Substitutions in an antibody Fv against a VRR-NUC domain-containing protein

The target is a VRR-NUC domain-containing protein from Candidatus Kaiserbacteria bacterium.

Target sequence, whose residues are cited without a prefix: MHRAARRDKNEAEIIEALRRHGYSVDQVDSDGTPDLLVGFAGINLLMEVKSKSGKLTKPQVKWHEHWGGQKAIIRSVDEALNVAEGYFNA

Starting Fv, with heavy (H:) and light (L:) chains each numbered sequentially: VH: QVHLEESGGGLVKPGGSLRLSCVASGFTLSSYQMSWIRQAPGKGLEWLSYIGTHRNYTSNADSMKGRFTISRDNARSSLYLQVHSLRVEDTAVYYCARGLKGPRGALNALDHWGQGTLVTVSS VL: QSALTQPPSASGTPGQRVTISCSGSSSNIGGFFVHWYQQLPGTAPKLLIYSNNNRPSGVPDRFSGSRSGTSASLAISGLRSEDEADYYCAAYDSILSLGVFGTGTKVTVL

Structure prediction before any mutation:
């Protein structure tokens, strides 16, 4: 299942900025899961990318409710960088 | 030694404005995420705002939108909270606090706090 | 503003173990690490536990933290009279893009 045609322009900017700051970033292509897998210093963080006012869809809400790993919701480049810095100690 | 000292509190009438200041010493202010927290008398802690290290990214609580603005002046090692349109329910001790740097997953862990400055909003 | 839910109070006699729960959601505790603060009467809060279970220098090992799912817990073993304080959990919240505190728990030593 592919998500590429419907991805937010905001997501592309976030991916570029994270990679430029030295984070590993892959897009996750599964319905309801967060959009990005971000890695640094031997650990991972899933990031769900939303527009400034965007809300989680019902599938995303269900996924977030049962996921026991680390995850974040990100709405801007600056938020992504600040959350990554704080999470990864970069 | 890391030190944070708040000032600028006091008695003010409803609708008034204040500028709260936090002078930092013992560390480079621009390298740390910083926050403002308040505590109304006999009540719990409320996170008001933080300012990040990338492009001075700021985030504010919904209760403060349009009324409070966080900023910092790195040359003066000072953090500010500009407060407008004050209401009686804004009466609280206001703390500045430094974000812990270093340990994994420490986002918004506040490792140093000032003593607080009291704001009293009363007719 | 949303808050993490804590019991309003907890108590024990000296030497007992006291636990404080902290209940959140997928947007905060479910995705981010939990921190704990101790506030002694008349003082500013002090960081007690960071990143779920790490103690800053100077915090005794009788304080411990844990996180599971969307909840967290602080344990105080070997309760002492100086532990009488207010305790707050906190975590970053991705919906609010800001940290949130718990409602606070007053610990009383009987």

All structures and effects on binding described here come from computation, not from experiment.

The first candidate carries L:Ser94Arg in CDR-L3. The serine rests against Ala72 and Ile73 on a target strand, hydrogen-bonds to the Ile73 backbone, and bonds to Arg75 through its own backbone. The substitution is predicted to weaken binding, and the starting design remains the baseline. The variant cannot be placed reliably on the target; arginine is probably too long for a site where a small hydroxyl reaches the strand.

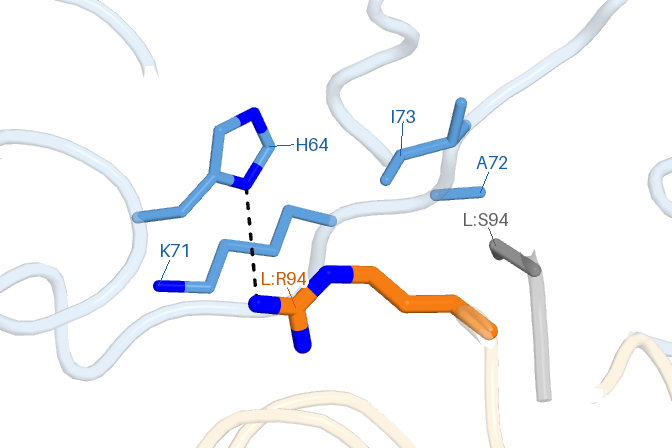
L:Ser94Arg beside His64, Lys71, Ala72 and Ile73, with the old side chain in gray, the new one in orange and target residues in blue. Dashes in these pictures mark polar contacts in a single prediction; the text counts only contacts that most of the models share.

The next candidate combines H:Arg104Ile in CDR-H3 with L:Phe32Tyr in CDR-L1. The arginine lies against Ile43, and the phenylalanine against Ala72 and Val83. Predicted affinity falls, and neither change is kept. No dependable binding geometry emerges. An added hydroxyl may suit the nonpolar Ala72 and Val83 patch poorly, but its effect cannot be separated from the loss of the arginine.

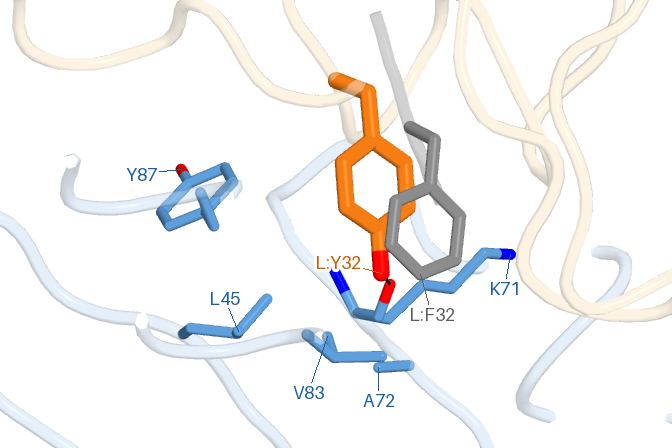
L:Phe32Tyr with Leu45, Lys71, Ala72, Val83 and Tyr87.

H:Tyr57Asn in CDR-H2 is paired with L:Ser26Ala in CDR-L1. The tyrosine covers Asp78, Glu79 and Asn82 on a target helix, while the serine only grazes His64, Glu65 and Lys71. The pair comes out behind in the prediction and is dropped. Its placement is uncertain, although losing the broad aromatic surface is a plausible cause.

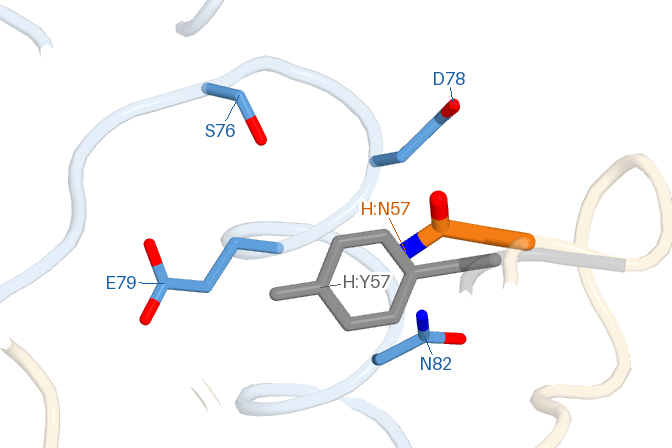
H:Tyr57Asn with Ser76, Asp78, Glu79 and Asn82.

Another candidate joins H:Leu100Ile in CDR-H3 to L:Gly31Ser in CDR-L1. The leucine has no persistent target contact, and the glycine lightly brushes Gln70 and Lys71. Together they are predicted to stabilize the complex, and both enter the baseline. L:Ser31 sits against Lys71, hydrogen-bonds to its backbone, and bonds to Gln70 through its own backbone. H:Ile100 still lacks a lasting contact, while H:Arg104 gains a bond to the Ala41 backbone. The serine's grip on the strand is a likely contributor, though neither substitution is tested alone.

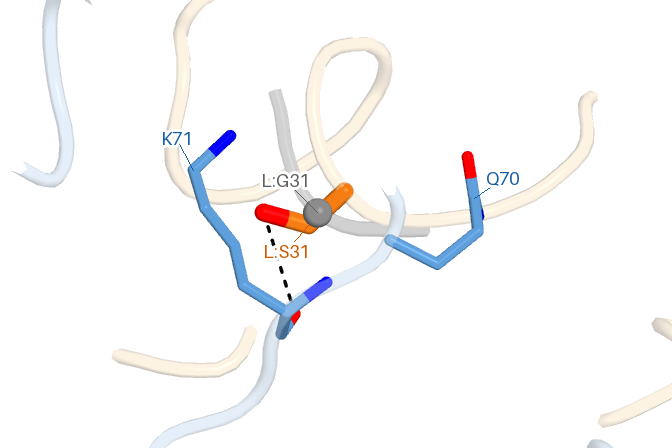
L:Gly31Ser with Gln70 and Lys71.

H:Arg55Asp in CDR-H2 is then combined with L:Ser31Ala. The arginine lies against Asp78 and forms a salt bridge with it, and the serine holds Gln70 and Lys71. Predicted affinity falls sharply, so the baseline stands. The model finds no convincing arrangement for this complex. Aspartate would face a like charge at Asp78 and alanine lacks the serine hydroxyl, so either or both may be responsible.

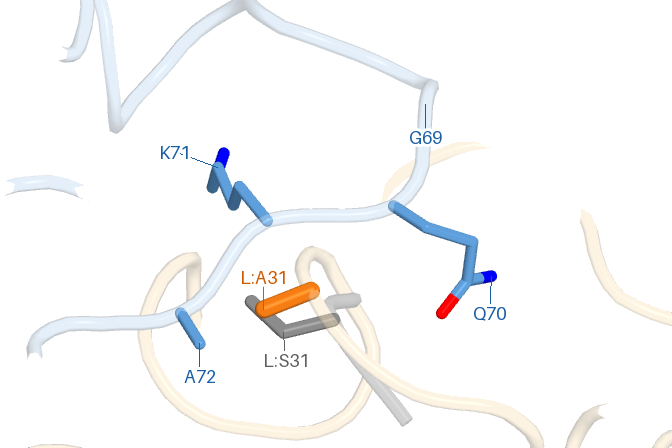
L:Ser31Ala with Gly69, Gln70, Lys71 and Ala72.

L:Ser31Asn alone replaces the same serine at Gln70 and Lys71. It is predicted to be very harmful and is discarded. The new contacts cannot be assigned with confidence, but polarity alone appears insufficient here: the larger amide may not fit so close to the target backbone.

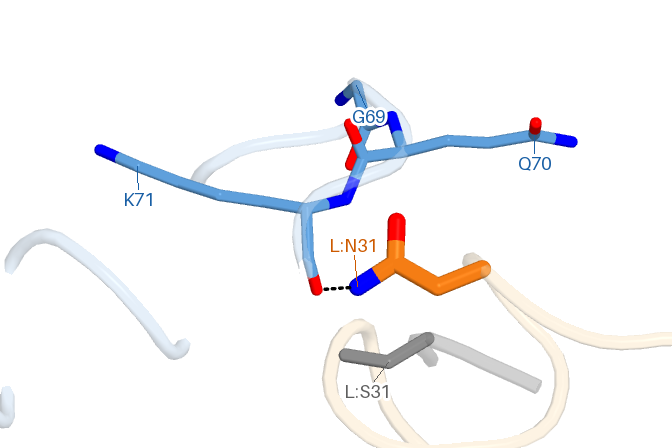
L:Ser31Asn with Gly69, Gln70 and Lys71.

The following candidate carries H:Tyr57Leu and, in CDR-H3, H:Leu107Met. The tyrosine spans Asp78, Glu79 and Asn82; the leucine contacts Val83 and Gly86 and shares a backbone hydrogen bond with the latter. The combination is predicted to destabilize the complex greatly and is not retained. No reliable bound structure results. Both replacements are hydrophobic, which suggests that side-chain shape matters at one or both of these helix contacts.

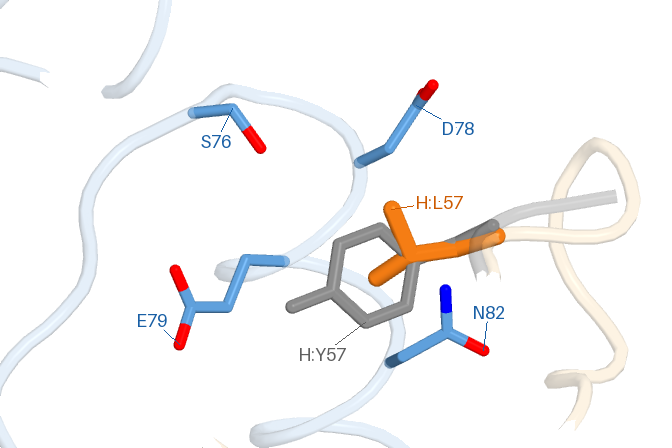
H:Tyr57Leu with Ser76, Asp78, Glu79 and Asn82.

H:His54Met changes a CDR-H2 histidine that leans on Leu81 and Asn82 and hydrogen-bonds to Glu85. Predicted affinity rises, and this candidate becomes the baseline. Methionine keeps both packing contacts, reaches His21 and bonds to Asn82 through its backbone, while H:Thr53 loses its bond to Glu85. A flexible nonpolar chain probably fits the surface around Leu81 well enough to outweigh the lost polar contacts.

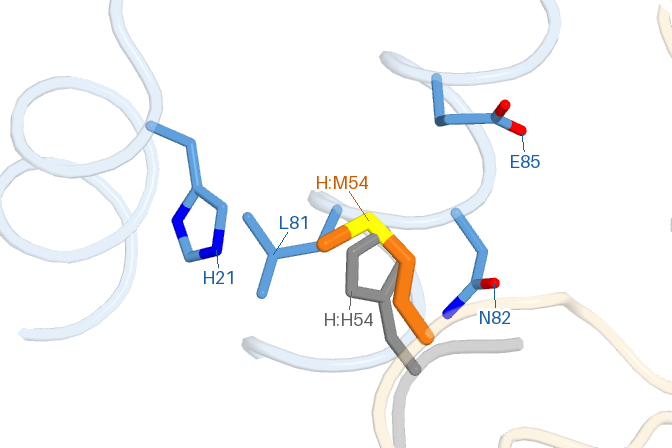
H:His54Met with His21, Leu81, Asn82 and Glu85.

H:Pro103Val in CDR-H3 is tested with L:Tyr92Val in CDR-L3. The proline makes only glancing contact with Asn89, whereas the tyrosine rests on Val83. The pair is predicted to weaken binding and is set aside. H:Val103 merely brushes Ala90, and L:Val92 has no consistent contact. Valine may be too short to reach Val83, although a change in CDR-H3 shape could also contribute.

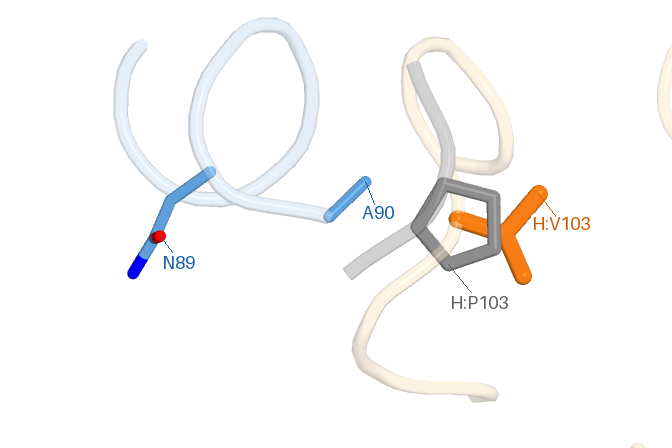
H:Pro103Val with Asn89 and Ala90.

H:Thr53His alters a CDR-H2 residue whose backbone hydrogen-bonds to Asn82. This candidate comes out behind the baseline in the prediction and is dropped. Histidine loses that bond and only skims Asn82 and Glu85. CDR-H3 gains contacts with Gly86 and Phe88, but H:Met54 leaves His21 and L:Phe33 leaves Gln70, suggesting that the bulkier ring shifts how the Fv sits.

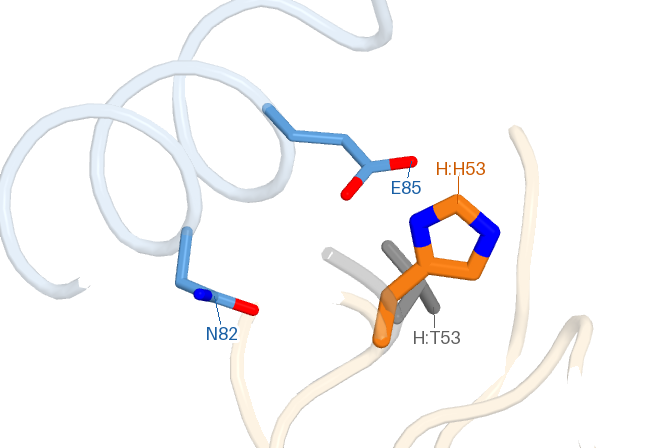
H:Thr53His with Asn82 and Glu85.

H:Arg104Ile now appears by itself. In the baseline, the arginine contacts Ile43 and hydrogen-bonds to the Ala41 backbone. The substitution is predicted to be harmful and is not kept. Isoleucine preserves the Ile43 contact, but its side chain cannot donate a hydrogen bond. A bond gained between L:Ser31 and Lys71 apparently does not make up for the loss.

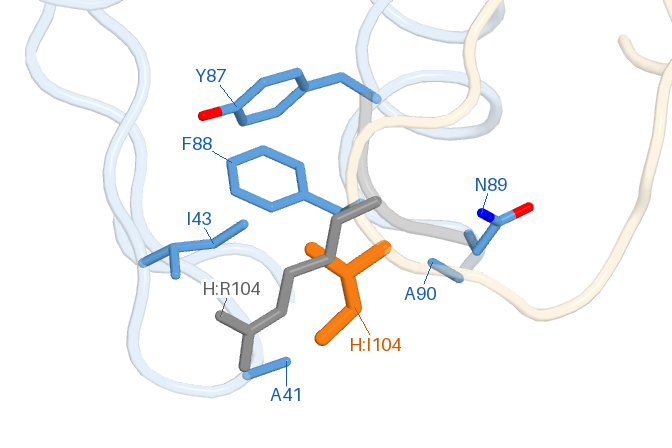
H:Arg104Ile with Ala41, Ile43 and Tyr87 through Ala90.

H:Arg104Asp reverses the charge of the same residue next to Ala41 and Ile43. The prediction puts it far behind, and the arginine stays. The variant has no trustworthy docked position. A short carboxylate can neither donate the bond to Ala41 nor offer much nonpolar surface to Ile43, which may explain why it fares worse than isoleucine.

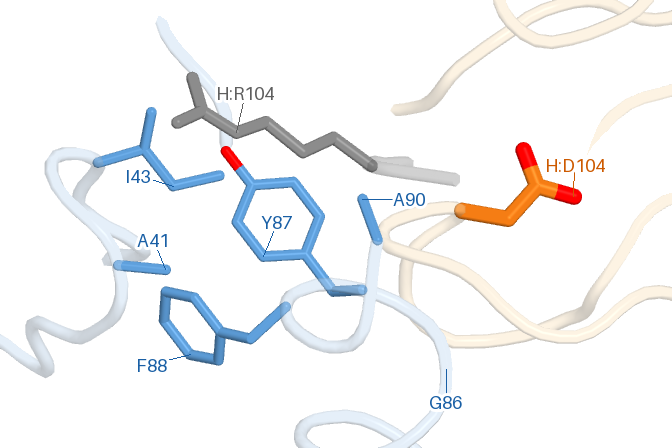
H:Arg104Asp, overlaid on the earlier design's pose, with Ala41, Ile43, Gly86, Tyr87, Phe88 and Ala90.

H:Gly52Asn adds a side chain in CDR-H2 where glycine just reaches Asn82. It is predicted to weaken binding severely, leaving the baseline unchanged. The bound arrangement is unresolved. There may be no room for a side chain here, or the loop may depend on the backbone freedom of glycine.

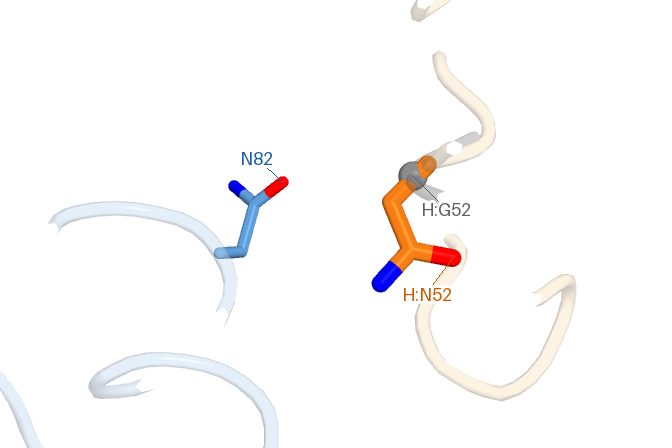
H:Gly52Asn with Asn82.

H:Gln33Tyr replaces a CDR-H1 glutamine that hydrogen-bonds to Glu85. Predicted affinity falls, and the glutamine is retained. Tyrosine lies against Asn82 and Gly86 and bonds to their backbones, while H:Thr53 recovers its bond to Glu85. The glutamine's own bond is lost, but given these gains the contacts do not clearly explain the result.

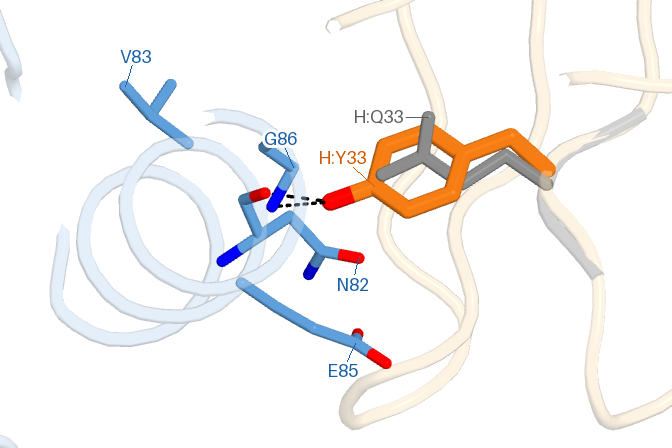
H:Gln33Tyr with Asn82, Val83, Glu85 and Gly86.

L:Ser94Thr adds a methyl group to the serine that contacts Ala72, Ile73 and Arg75. The change is predicted to strengthen binding and is carried forward. Threonine preserves the serine's interactions, including the hydrogen bond to the Ile73 backbone. Elsewhere, H:Arg104 settles against Ala41 and L:Phe32 against Tyr87, while H:Met54 loses its packing with Asn82. The branched side chain may hold the hydroxyl more firmly toward the strand.

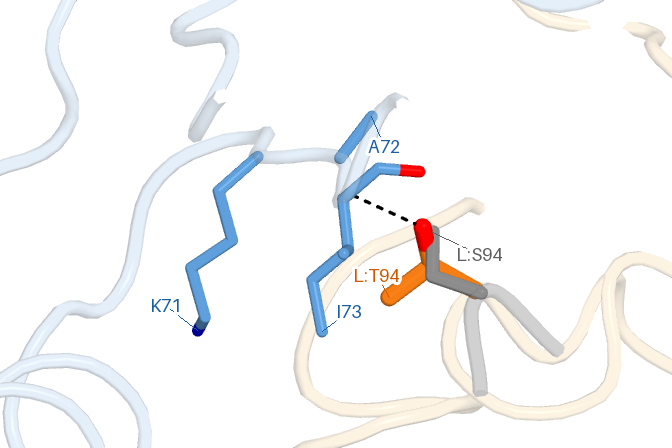
L:Ser94Thr with Lys71, Ala72 and Ile73.

H:Leu107Phe is next combined with L:Thr94Leu. The leucine sits on Val83 and Gly86, and the threonine engages Ala72, Ile73 and Arg75. This pair is predicted to destabilize the complex strongly and is discarded. H:Phe107 keeps Gly86 but loses Val83, and L:Leu94 touches Lys71, Ala72 and Ile73 without either of the threonine's hydrogen bonds. H:Arg104 also releases Ala41 and L:Gly30 loses a bond to Lys71, although CDR-H2 regains contacts with Asn82 and Glu85. Added bulk seems a poor exchange for these interactions, but the share of each substitution is unknown.

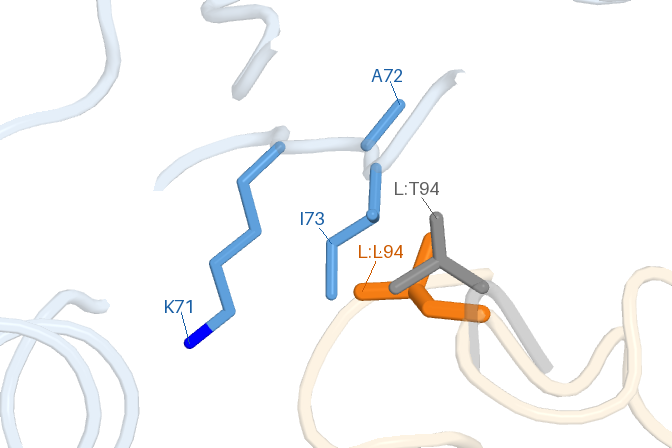
L:Thr94Leu with Lys71, Ala72 and Ile73.

H:Pro103Ala and H:Arg104Pro together move the proline one position along CDR-H3. In the baseline, H:Pro103 has no stable contact, while H:Arg104 lies against Ala41 and Ile43 and bonds to the Ala41 backbone. The candidate comes out ahead in the prediction, and both changes are kept. H:Pro104 only grazes Ile43, Tyr87, Phe88 and Asn89, but the backbones of H:Ile100, H:Gly102 and H:Ala103 all gain hydrogen bonds to Asn89. H:Met54 trades packing with His21 for Asn82, H:Arg55 loses Leu81, and L:Phe32 loses Val83. Moving the proline probably reshapes the loop so that its backbone pairs with Asn89, offsetting the loss of the arginine; neither substitution can be credited alone.

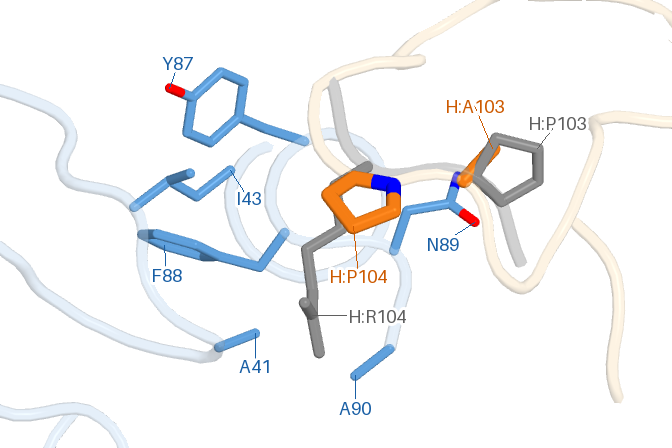
H:Pro103Ala and H:Arg104Pro with Ala41, Ile43 and Tyr87 through Ala90.

This last candidate is the best overall. It carries H:His54Met, H:Leu100Ile, H:Pro103Ala, H:Arg104Pro, L:Gly31Ser and L:Ser94Thr, comes out far ahead of the starting Fv in the prediction, and has a confidently modelled interface.

Final Fv sequence: VH: QVHLEESGGGLVKPGGSLRLSCVASGFTLSSYQMSWIRQAPGKGLEWLSYIGTMRNYTSNADSMKGRFTISRDNARSSLYLQVHSLRVEDTAVYYCARGIKGAPGALNALDHWGQGTLVTVSS VL: QSALTQPPSASGTPGQRVTISCSGSSSNIGSFFVHWYQQLPGTAPKLLIYSNNNRPSGVPDRFSGSRSGTSASLAISGLRSEDEADYYCAAYDTILSLGVFGTGTKVTVL

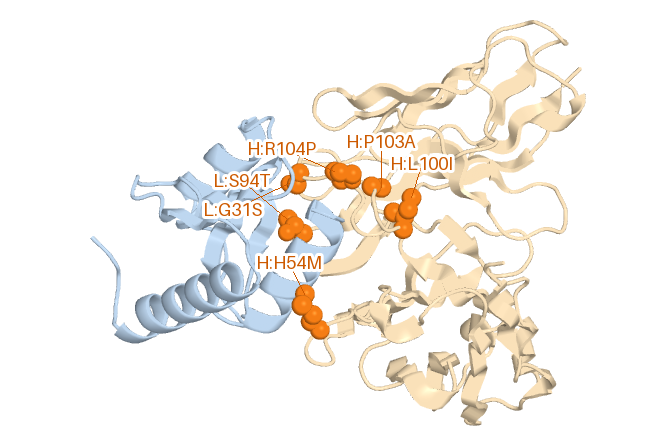
The whole final complex, with the target in pale blue, the binder in pale orange and side chains that differ from the start as orange spheres.

The predictions favor a binder that holds three neighboring parts of the target. Along the helix from Asp78 to Tyr87, they favor a positive H:Arg55 opposite Asp78, an aromatic H:Tyr57, a flexible nonpolar H:Met54 at Leu81, and H:Leu107 over Val83 and Gly86, although the arginine, tyrosine and leucine are varied only in paired substitutions. Near Asn82 and Glu85, they prefer compact H:Gly52 and H:Thr53 and a hydrogen-bonding H:Gln33.

Along the strand from Lys71 to Ile73, the preference is for small hydroxyl-bearing residues, L:Ser31 and L:Thr94, that can approach the target backbone, with L:Phe32 supplying nonpolar packing nearby. At Tyr87 and Asn89, it is for a CDR-H3 loop that bonds through its own backbone, as it does with H:Ala103 and H:Pro104 together. The predictions disfavor long or bulky replacements at L:31, L:94, H:52 and H:53, a negative charge at H:104 and possibly H:55, and exchanges that give up a hydrogen bond without a better fit in return.